Side-chain choices for a minibinder against a bacterial DUF3237 protein

The target, a bacterial DUF3237 domain-containing protein: MATAELVEVGLIDIRLGDSVEVGNGPKGTRLVVDVPEVSLKSDRVNATLATNDCADWLTLSEDGQLGSLDVRLTLKTDDGAYIYVEYGGRSNMASGLIATAPTFQTGHEKYKWLNSVQAVAAGQVNLEEGHLVYRLYEVKVTAEEGLV

The starting design, an 86-residue minibinder: SEGEMREIRRQIRALEREIAALERAYEKAVAEIERKLARYGQDNPALRRELINVNEGFYGEKFRLRLMINKLNRRLLKLEKAAAAS

Computed backbone of the complex, before any changes:
């Protein structure tokens, strides 16, 4: 049987921009929230937003209390590598607490270890200030010994 | 300008007051619906629909008001930066 533990990796700091209300549809209310600034700070990776196409294609539940995130972005490391990131997640709209599950893609030899990482992140948003901070964790999966 | 910044701060305070009023109205509306659910049954379909509508209206409107404050805060920051540079 396998076990899992969370190993803290770093922080993701996000500035939220303008939003567009697309409105009610088959998946609830659709909002698109621009994300003009992102940084990732950690011992092993330091990066900022590489492009202008980051946004959250957010949907809200029928009663507005639950958000479903759909985010993608590309980061550029301080030494010039590119890392593609995408994640979904769940937001408690009353508290501003968010749980997400980021994955990574990069061809750069220094950072290719990210390709095998399944992460989770715990976030809190101050919507008025447009500020969202995530603690990023790697899901470390290990096998239990002694089983046949 | 300083006059523009003062007006923006006034608008932010007005929106904050609007959110507070919205929260009070919401609490009263939910409490009334929950009282009716206790009396007429927790699975009453008309009351459950009414509660969903009240929640959707509240969380949607509060979200919109908070985004308006974010936009004003971003504008205010730009003006404060410009004033400090002059």

The site spans strands and loops of the target. It includes a hydrophobic patch (L31, V33, M93, L127), an acidic loop running from E62 to Q65, another acidic pair at E128 and E129, and the stretch from R15 to E21. The starting binder lays its second helix across this surface. All structures and binding outcomes here are computed predictions, and none comes from an assay.

Mutations are always in the binder. Each variant is made from, and compared with, the best design so far, called the reference.

1. Y59->I replaces a tyrosine that rests against target G64, Q65 and A94. In predicted binding, this variant underperforms the reference. It has no reliable bound pose, so the reason is an inference: a short, branched side chain probably cannot cover the surface that the ring does.

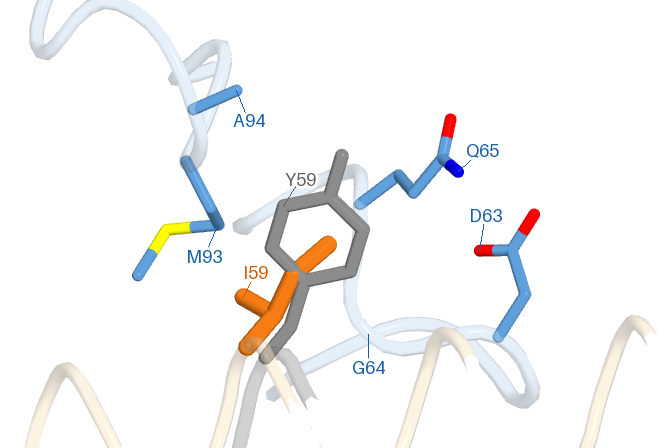
Y59->I beside target G64, Q65 and A94, with the old side chain gray, the new one orange and target residues blue. Here and below, any dashes link polar atoms that lie close in one sampled model; only those that persist from model to model count as bonds in the text.

2. L67->P changes a leucine in contact with target L127. Predicted affinity declines from the reference. The variant cannot be placed with confidence, but proline lacks a backbone NH and likely distorts the binding helix.

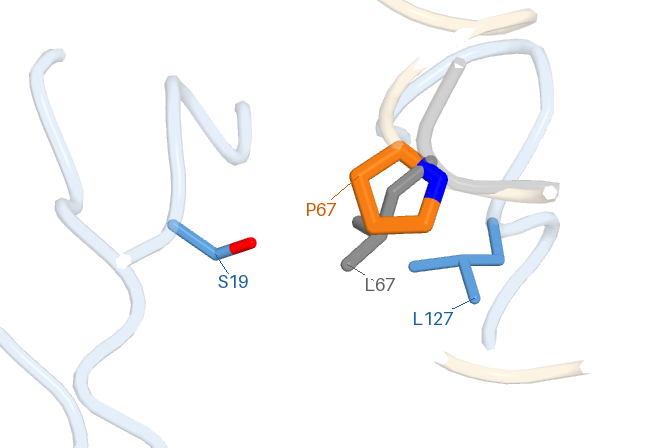
L67->P, laid onto the earlier design's pose, near target S19 and L127.

3. R74->M removes an arginine that lies against target G17 and forms a salt bridge with D18. The computed verdict is detrimental. No dependable pose emerges, though losing the charge pair is a plausible cause.

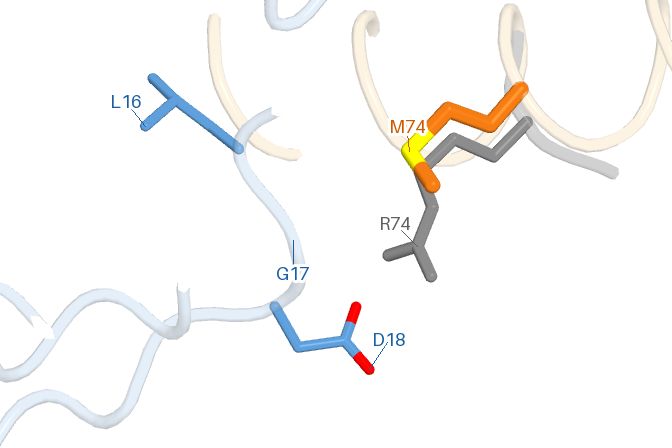
R74->M with target L16, G17 and D18.

4. I69->K puts lysine where isoleucine leans on target E128. Modelled binding falls short of the reference, and the bound arrangement is uncertain. A positive charge near a glutamate is apparently no guarantee of a gain, and isoleucine's packing may be worth more.

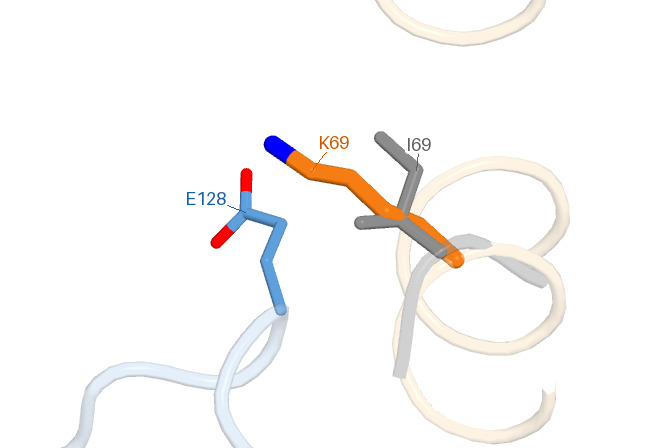
I69->K next to target E128.

5. E56->G removes a glutamate that touches target E62 and D63 and shares a backbone hydrogen bond with D63. Predicted affinity improves, and this variant becomes the reference. Glycine keeps the hydrogen bond and sheds the packing. Although glycine usually costs helix stability, taking a negative charge away from an acidic loop, and perhaps letting the backbones sit closer, seems to outweigh that cost.

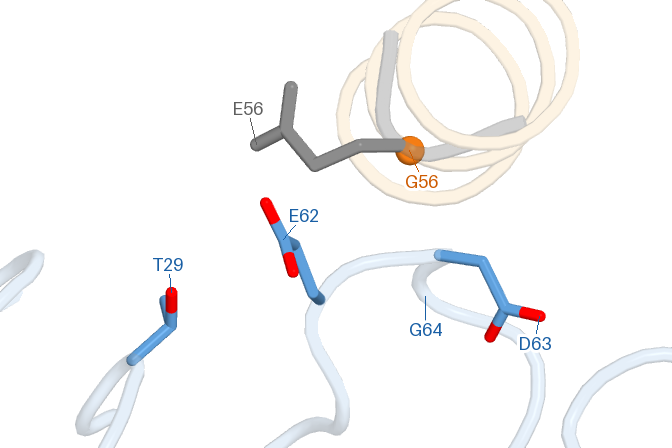
E56->G with target T29, E62, D63 and G64.

6. Y59->I, now on the G56 background, again removes the ring lying on target G64, Q65 and A94. The prediction is strongly detrimental. Again there is no trustworthy pose, but a loss in both backgrounds suggests that the tyrosine matters in its own right.

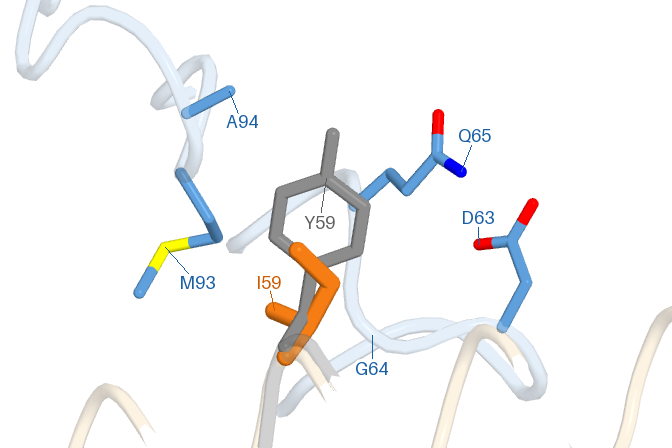
Y59->I with target D63, G64, Q65, M93 and A94.

7. R49->M, G56->N and R74->K alter, respectively, a salt bridge to target E62, the residue hydrogen-bonded to target D63, and a contact with target G17. The variant is predicted to bind far worse than the reference. Its placement is unresolved. Asparagine could crowd the loop and methionine cannot form the salt bridge, but no single mutation can be blamed.

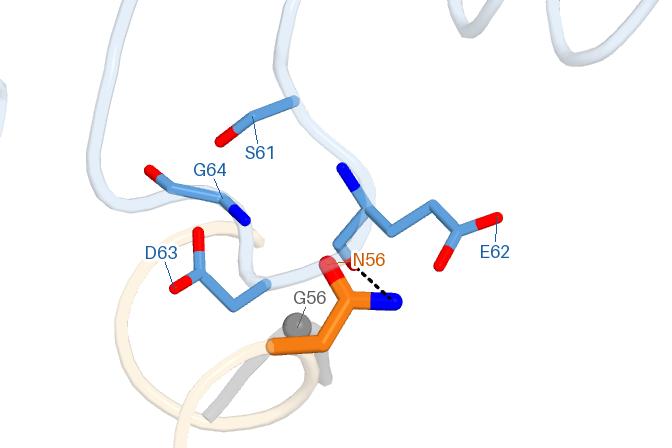
G56->N beside target S61, E62, D63 and G64.

8. R66->S shortens an arginine that contacts target L127 and E128 and pairs with the charge of E128. Computed affinity shows a large improvement, making this the new reference. Serine touches only L127, while binder Y59 gains target M93 and binder F63 gains target V33. There are apparent costs: binder N70 loses its packing on target E128 and its hydrogen bonds to the backbone of G17 and G130, and binder E16 now lies near the like charge of E128. A small residue may let the helix settle onto the hydrophobic patch, more than repaying the lost salt bridge.

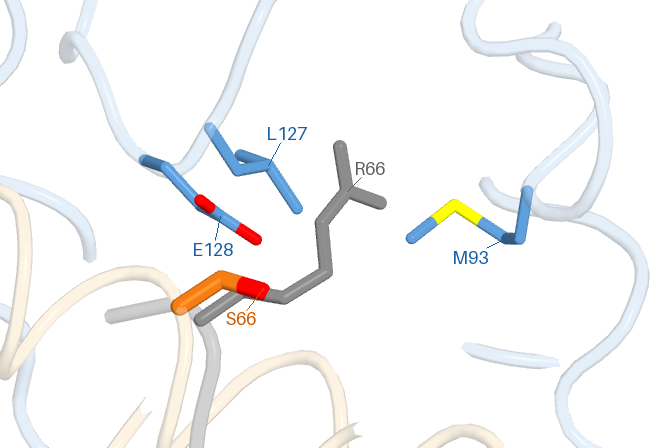
R66->S with target M93, L127 and E128.

9. S66->I enlarges the serine that sits against target L127. The modelled verdict is strongly detrimental. No reliable complex is obtained. A hydrophobic residue might seem a natural partner for leucine, but there is probably too little room for a branched one.

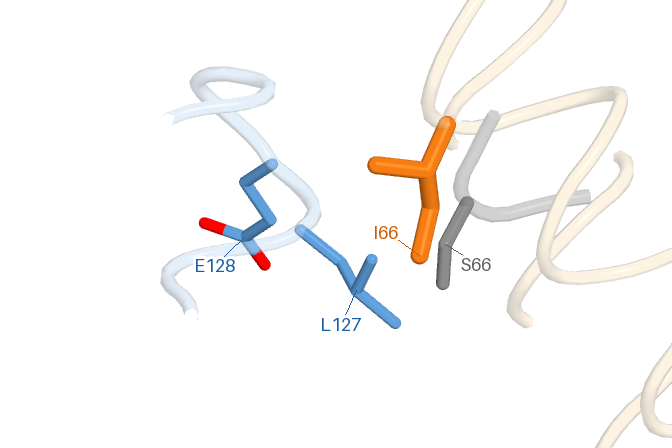
S66->I near target L127 and E128.

10. R49->K, I69->V and N70->L come together. Binder R49 pairs with target E62, and I69 touches target E128. Binder N70 hydrogen-bonds to the target backbone at L16 and E128 and rests on G130. Predicted binding falls far below the reference, with no clear pose. Leucine cannot make asparagine's side-chain hydrogen bonds, which makes it a suspect, but the two conservative mutations could also contribute.

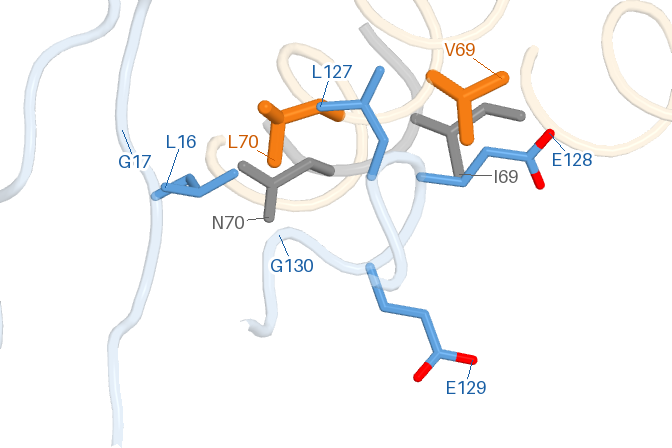
N70->L and I69->V with target L16, G17 and L127 through G130.

11. R74->V replaces an arginine that, in this reference, only grazes target L16 and P36. Expected affinity declines steeply. Valine makes no lasting contact with the target, and the contacts do not explain so large a loss. Its poor helix propensity, or the loss of positive charge near an acidic surface, may be involved.

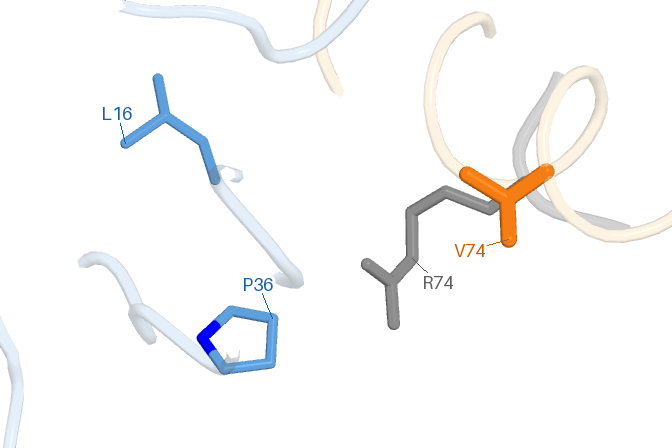
R74->V near target L16 and P36.

12. K71->R exchanges a lysine lying against target D18 for another basic residue. The computed effect is inconsequential, and the reference keeps K71. Arginine does form a salt bridge with D18, but it may add little to the attraction that lysine already supplies.

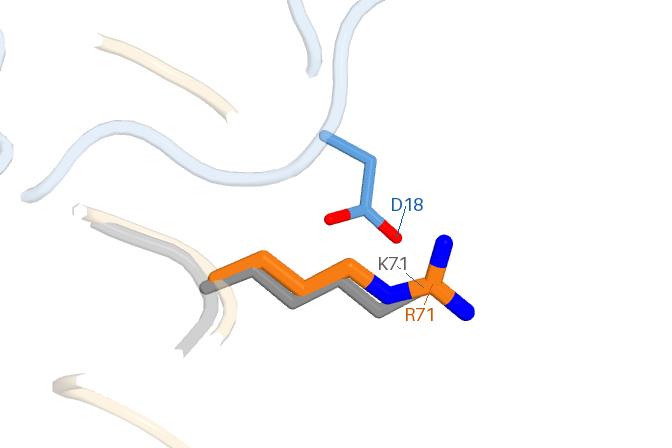
K71->R beside target D18.

13. S66->W puts the largest side chain at the serine's contact with target L127. In modelled binding, the variant badly underperforms the reference. It finds no convincing placement, which fits the idea that bulk here holds the helix off the target.

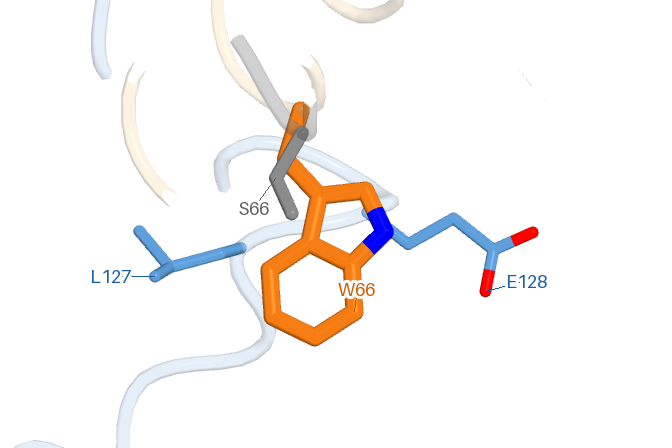
S66->W with target L127 and E128.

14. S66->D gives the same position beside target L127 a short acidic side chain. Predicted affinity drops sharply. The geometry is uncertain, but aspartate is larger than serine and could also be repelled by target E128. Serine, the smallest residue tried here, stays.

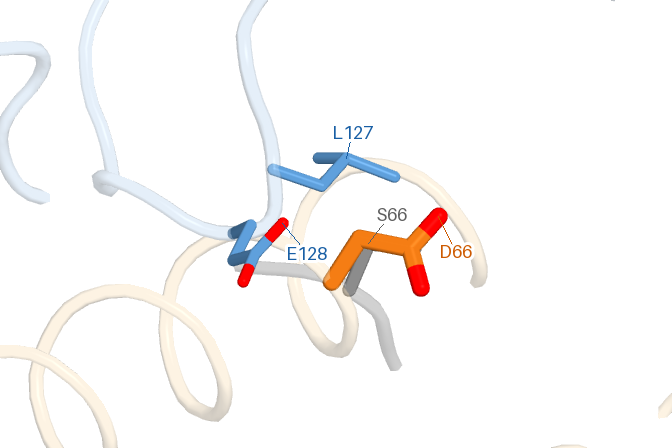
S66->D next to target L127 and E128.

15. L67->M swaps the leucine on target L127 for a longer, unbranched side chain. The prediction is beneficial, and M67 joins the reference. Methionine reaches target S19 as well as L127. Binder N70 regains its hydrogen bond to the backbone of target G17, K71 forms a salt bridge with target D18, and R74 returns to target G17, while binder F63 loses target V33. The flexible side chain may let this part of the helix fit more closely.

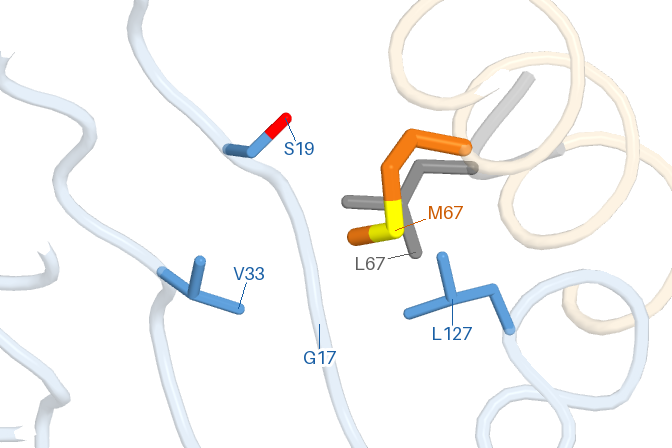
L67->M with target G17, S19, V33 and L127.

16. F63->H changes a phenylalanine nestled among target L31, M93 and L127. Computed binding is weaker than that of the reference. Histidine keeps L31 and L127 but loses M93, and the salt bridge from binder K71 to target D18 also goes. A smaller, more polar ring is probably a poorer match for this greasy patch.

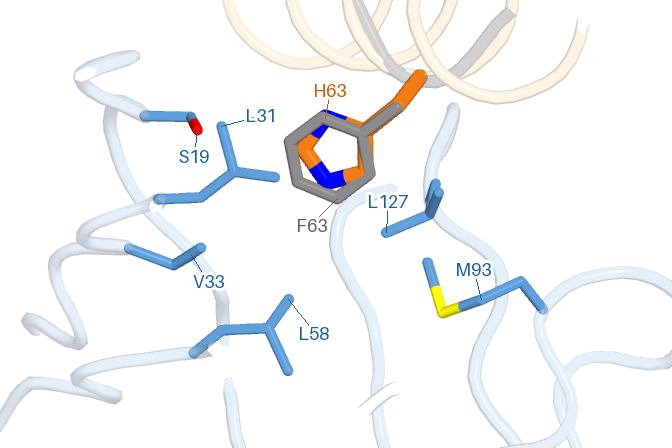
F63->H among target L31, V33, L58, M93 and L127.

17. R49->E, I52->E and Y59->H change the salt bridge to target E62, the packing on target E62 and D63, and the ring covering target G64, Q65, M93 and A94. Modelled affinity shows a large decline. Binder E49 has no stable contact, E52 keeps its packing but brings a like charge close to target E62, and H59 misses target M93. Binder K71 also loses its salt bridge. Repulsion from the acidic loop and reduced packing are both plausible, and their shares cannot be separated.

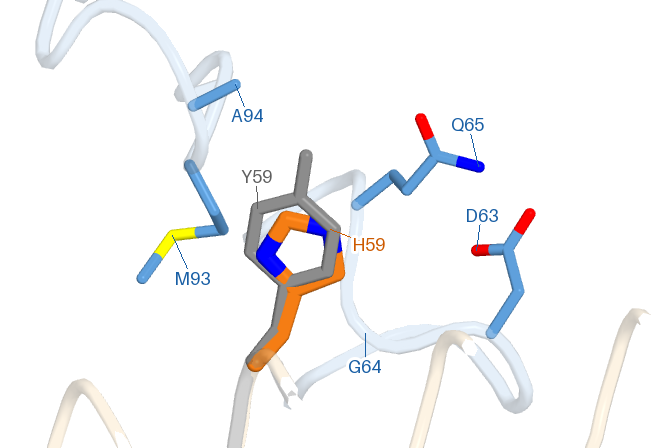
Y59->H with target D63, G64, Q65, M93 and A94.

18. E16->R, G60->R and L77->R add three arginines. Binder E16, on the first helix, sits near the like charge of target E128, while G60 and L77 have no consistent target contact. The computed verdict is beneficial, and all three enter the reference. R16 forms salt bridges with target E128 and E129, and R60 pairs with target E21 and rests on T29. R77 pairs with target E129, although it also approaches the positive target R15. Binder N73 gains a hydrogen bond to E129. Better charge complementarity is the likely reason, but the credit belongs to the set.

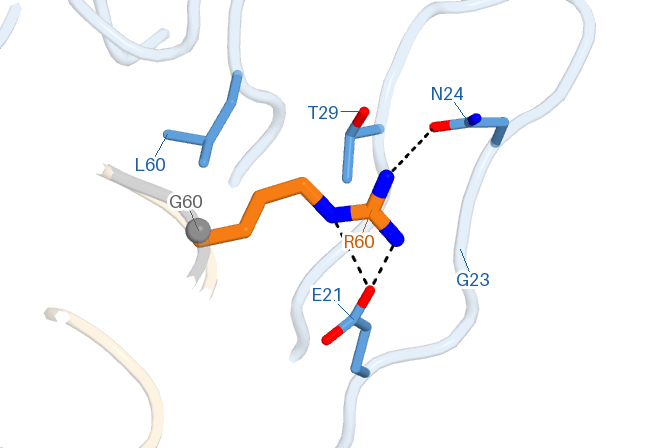
G60->R with target E21, N24, T29 and L60.

19. R49->H replaces the arginine paired with target E62. Predicted binding parallels the reference, which keeps R49. Histidine only brushes E62, so this salt bridge seems dispensable here. That is a reason for caution in blaming position 49 for the losses in variants 7, 10 and 17.

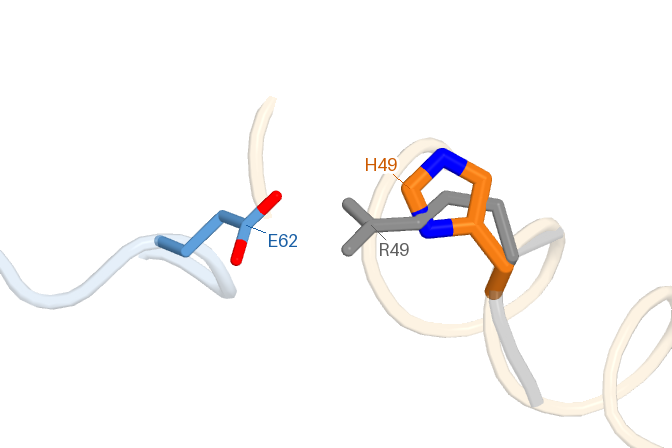
R49->H beside target E62.

The best design overall is variant 18, which carries E16->R, E56->G, G60->R, R66->S, L67->M and L77->R. It is predicted to bind far better than the start, and its interface is modelled with confidence.

Its sequence: SEGEMREIRRQIRALRREIAALERAYEKAVAEIERKLARYGQDNPALRRELINVNGGFYREKFRLSMMINKLNRRLRKLEKAAAAS

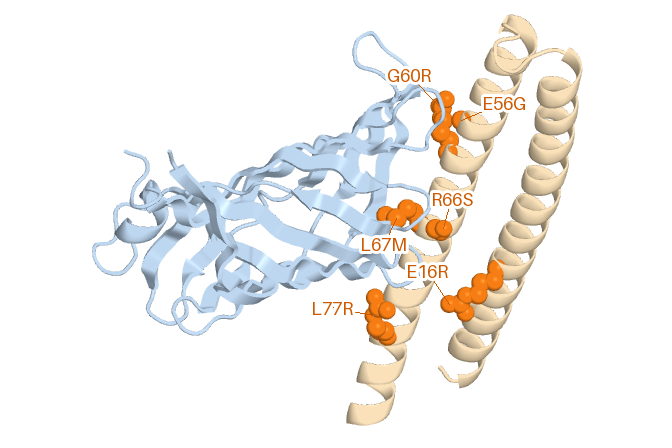
The whole final complex, with the target pale blue, the binder pale orange and side chains that differ from the start as orange spheres.

For this target, the predictions favor a helix with large aromatic residues at the middle of the interface: binder Y59 over target G64, Q65, M93 and A94, and binder F63 against target L31, L58, M93 and L127. They favor small residues where the helix passes the target's loops, namely glycine at binder position 56 and serine at 66, along with a flexible methionine at 67. Binder I69 is preferred to lysine, and N70 supplies hydrogen bonds to the target backbone, though its contribution is never tested alone.

Around that core, the predictions favor positive charge facing target D18, E21, E128 and E129. That means arginine at binder position 74, lysine or arginine at 71, and arginines at 16, 60 and 77 as a group, while position 49 tolerates histidine. They disfavor bulky or acidic residues at 66, isoleucine at 59, histidine at 63, proline at 67, and acidic side chains facing target E62 and D63. A salt bridge alone is a poor guide to predicted affinity, since giving one up at position 66 accompanies a large gain and adding one at 71 leaves it about the same.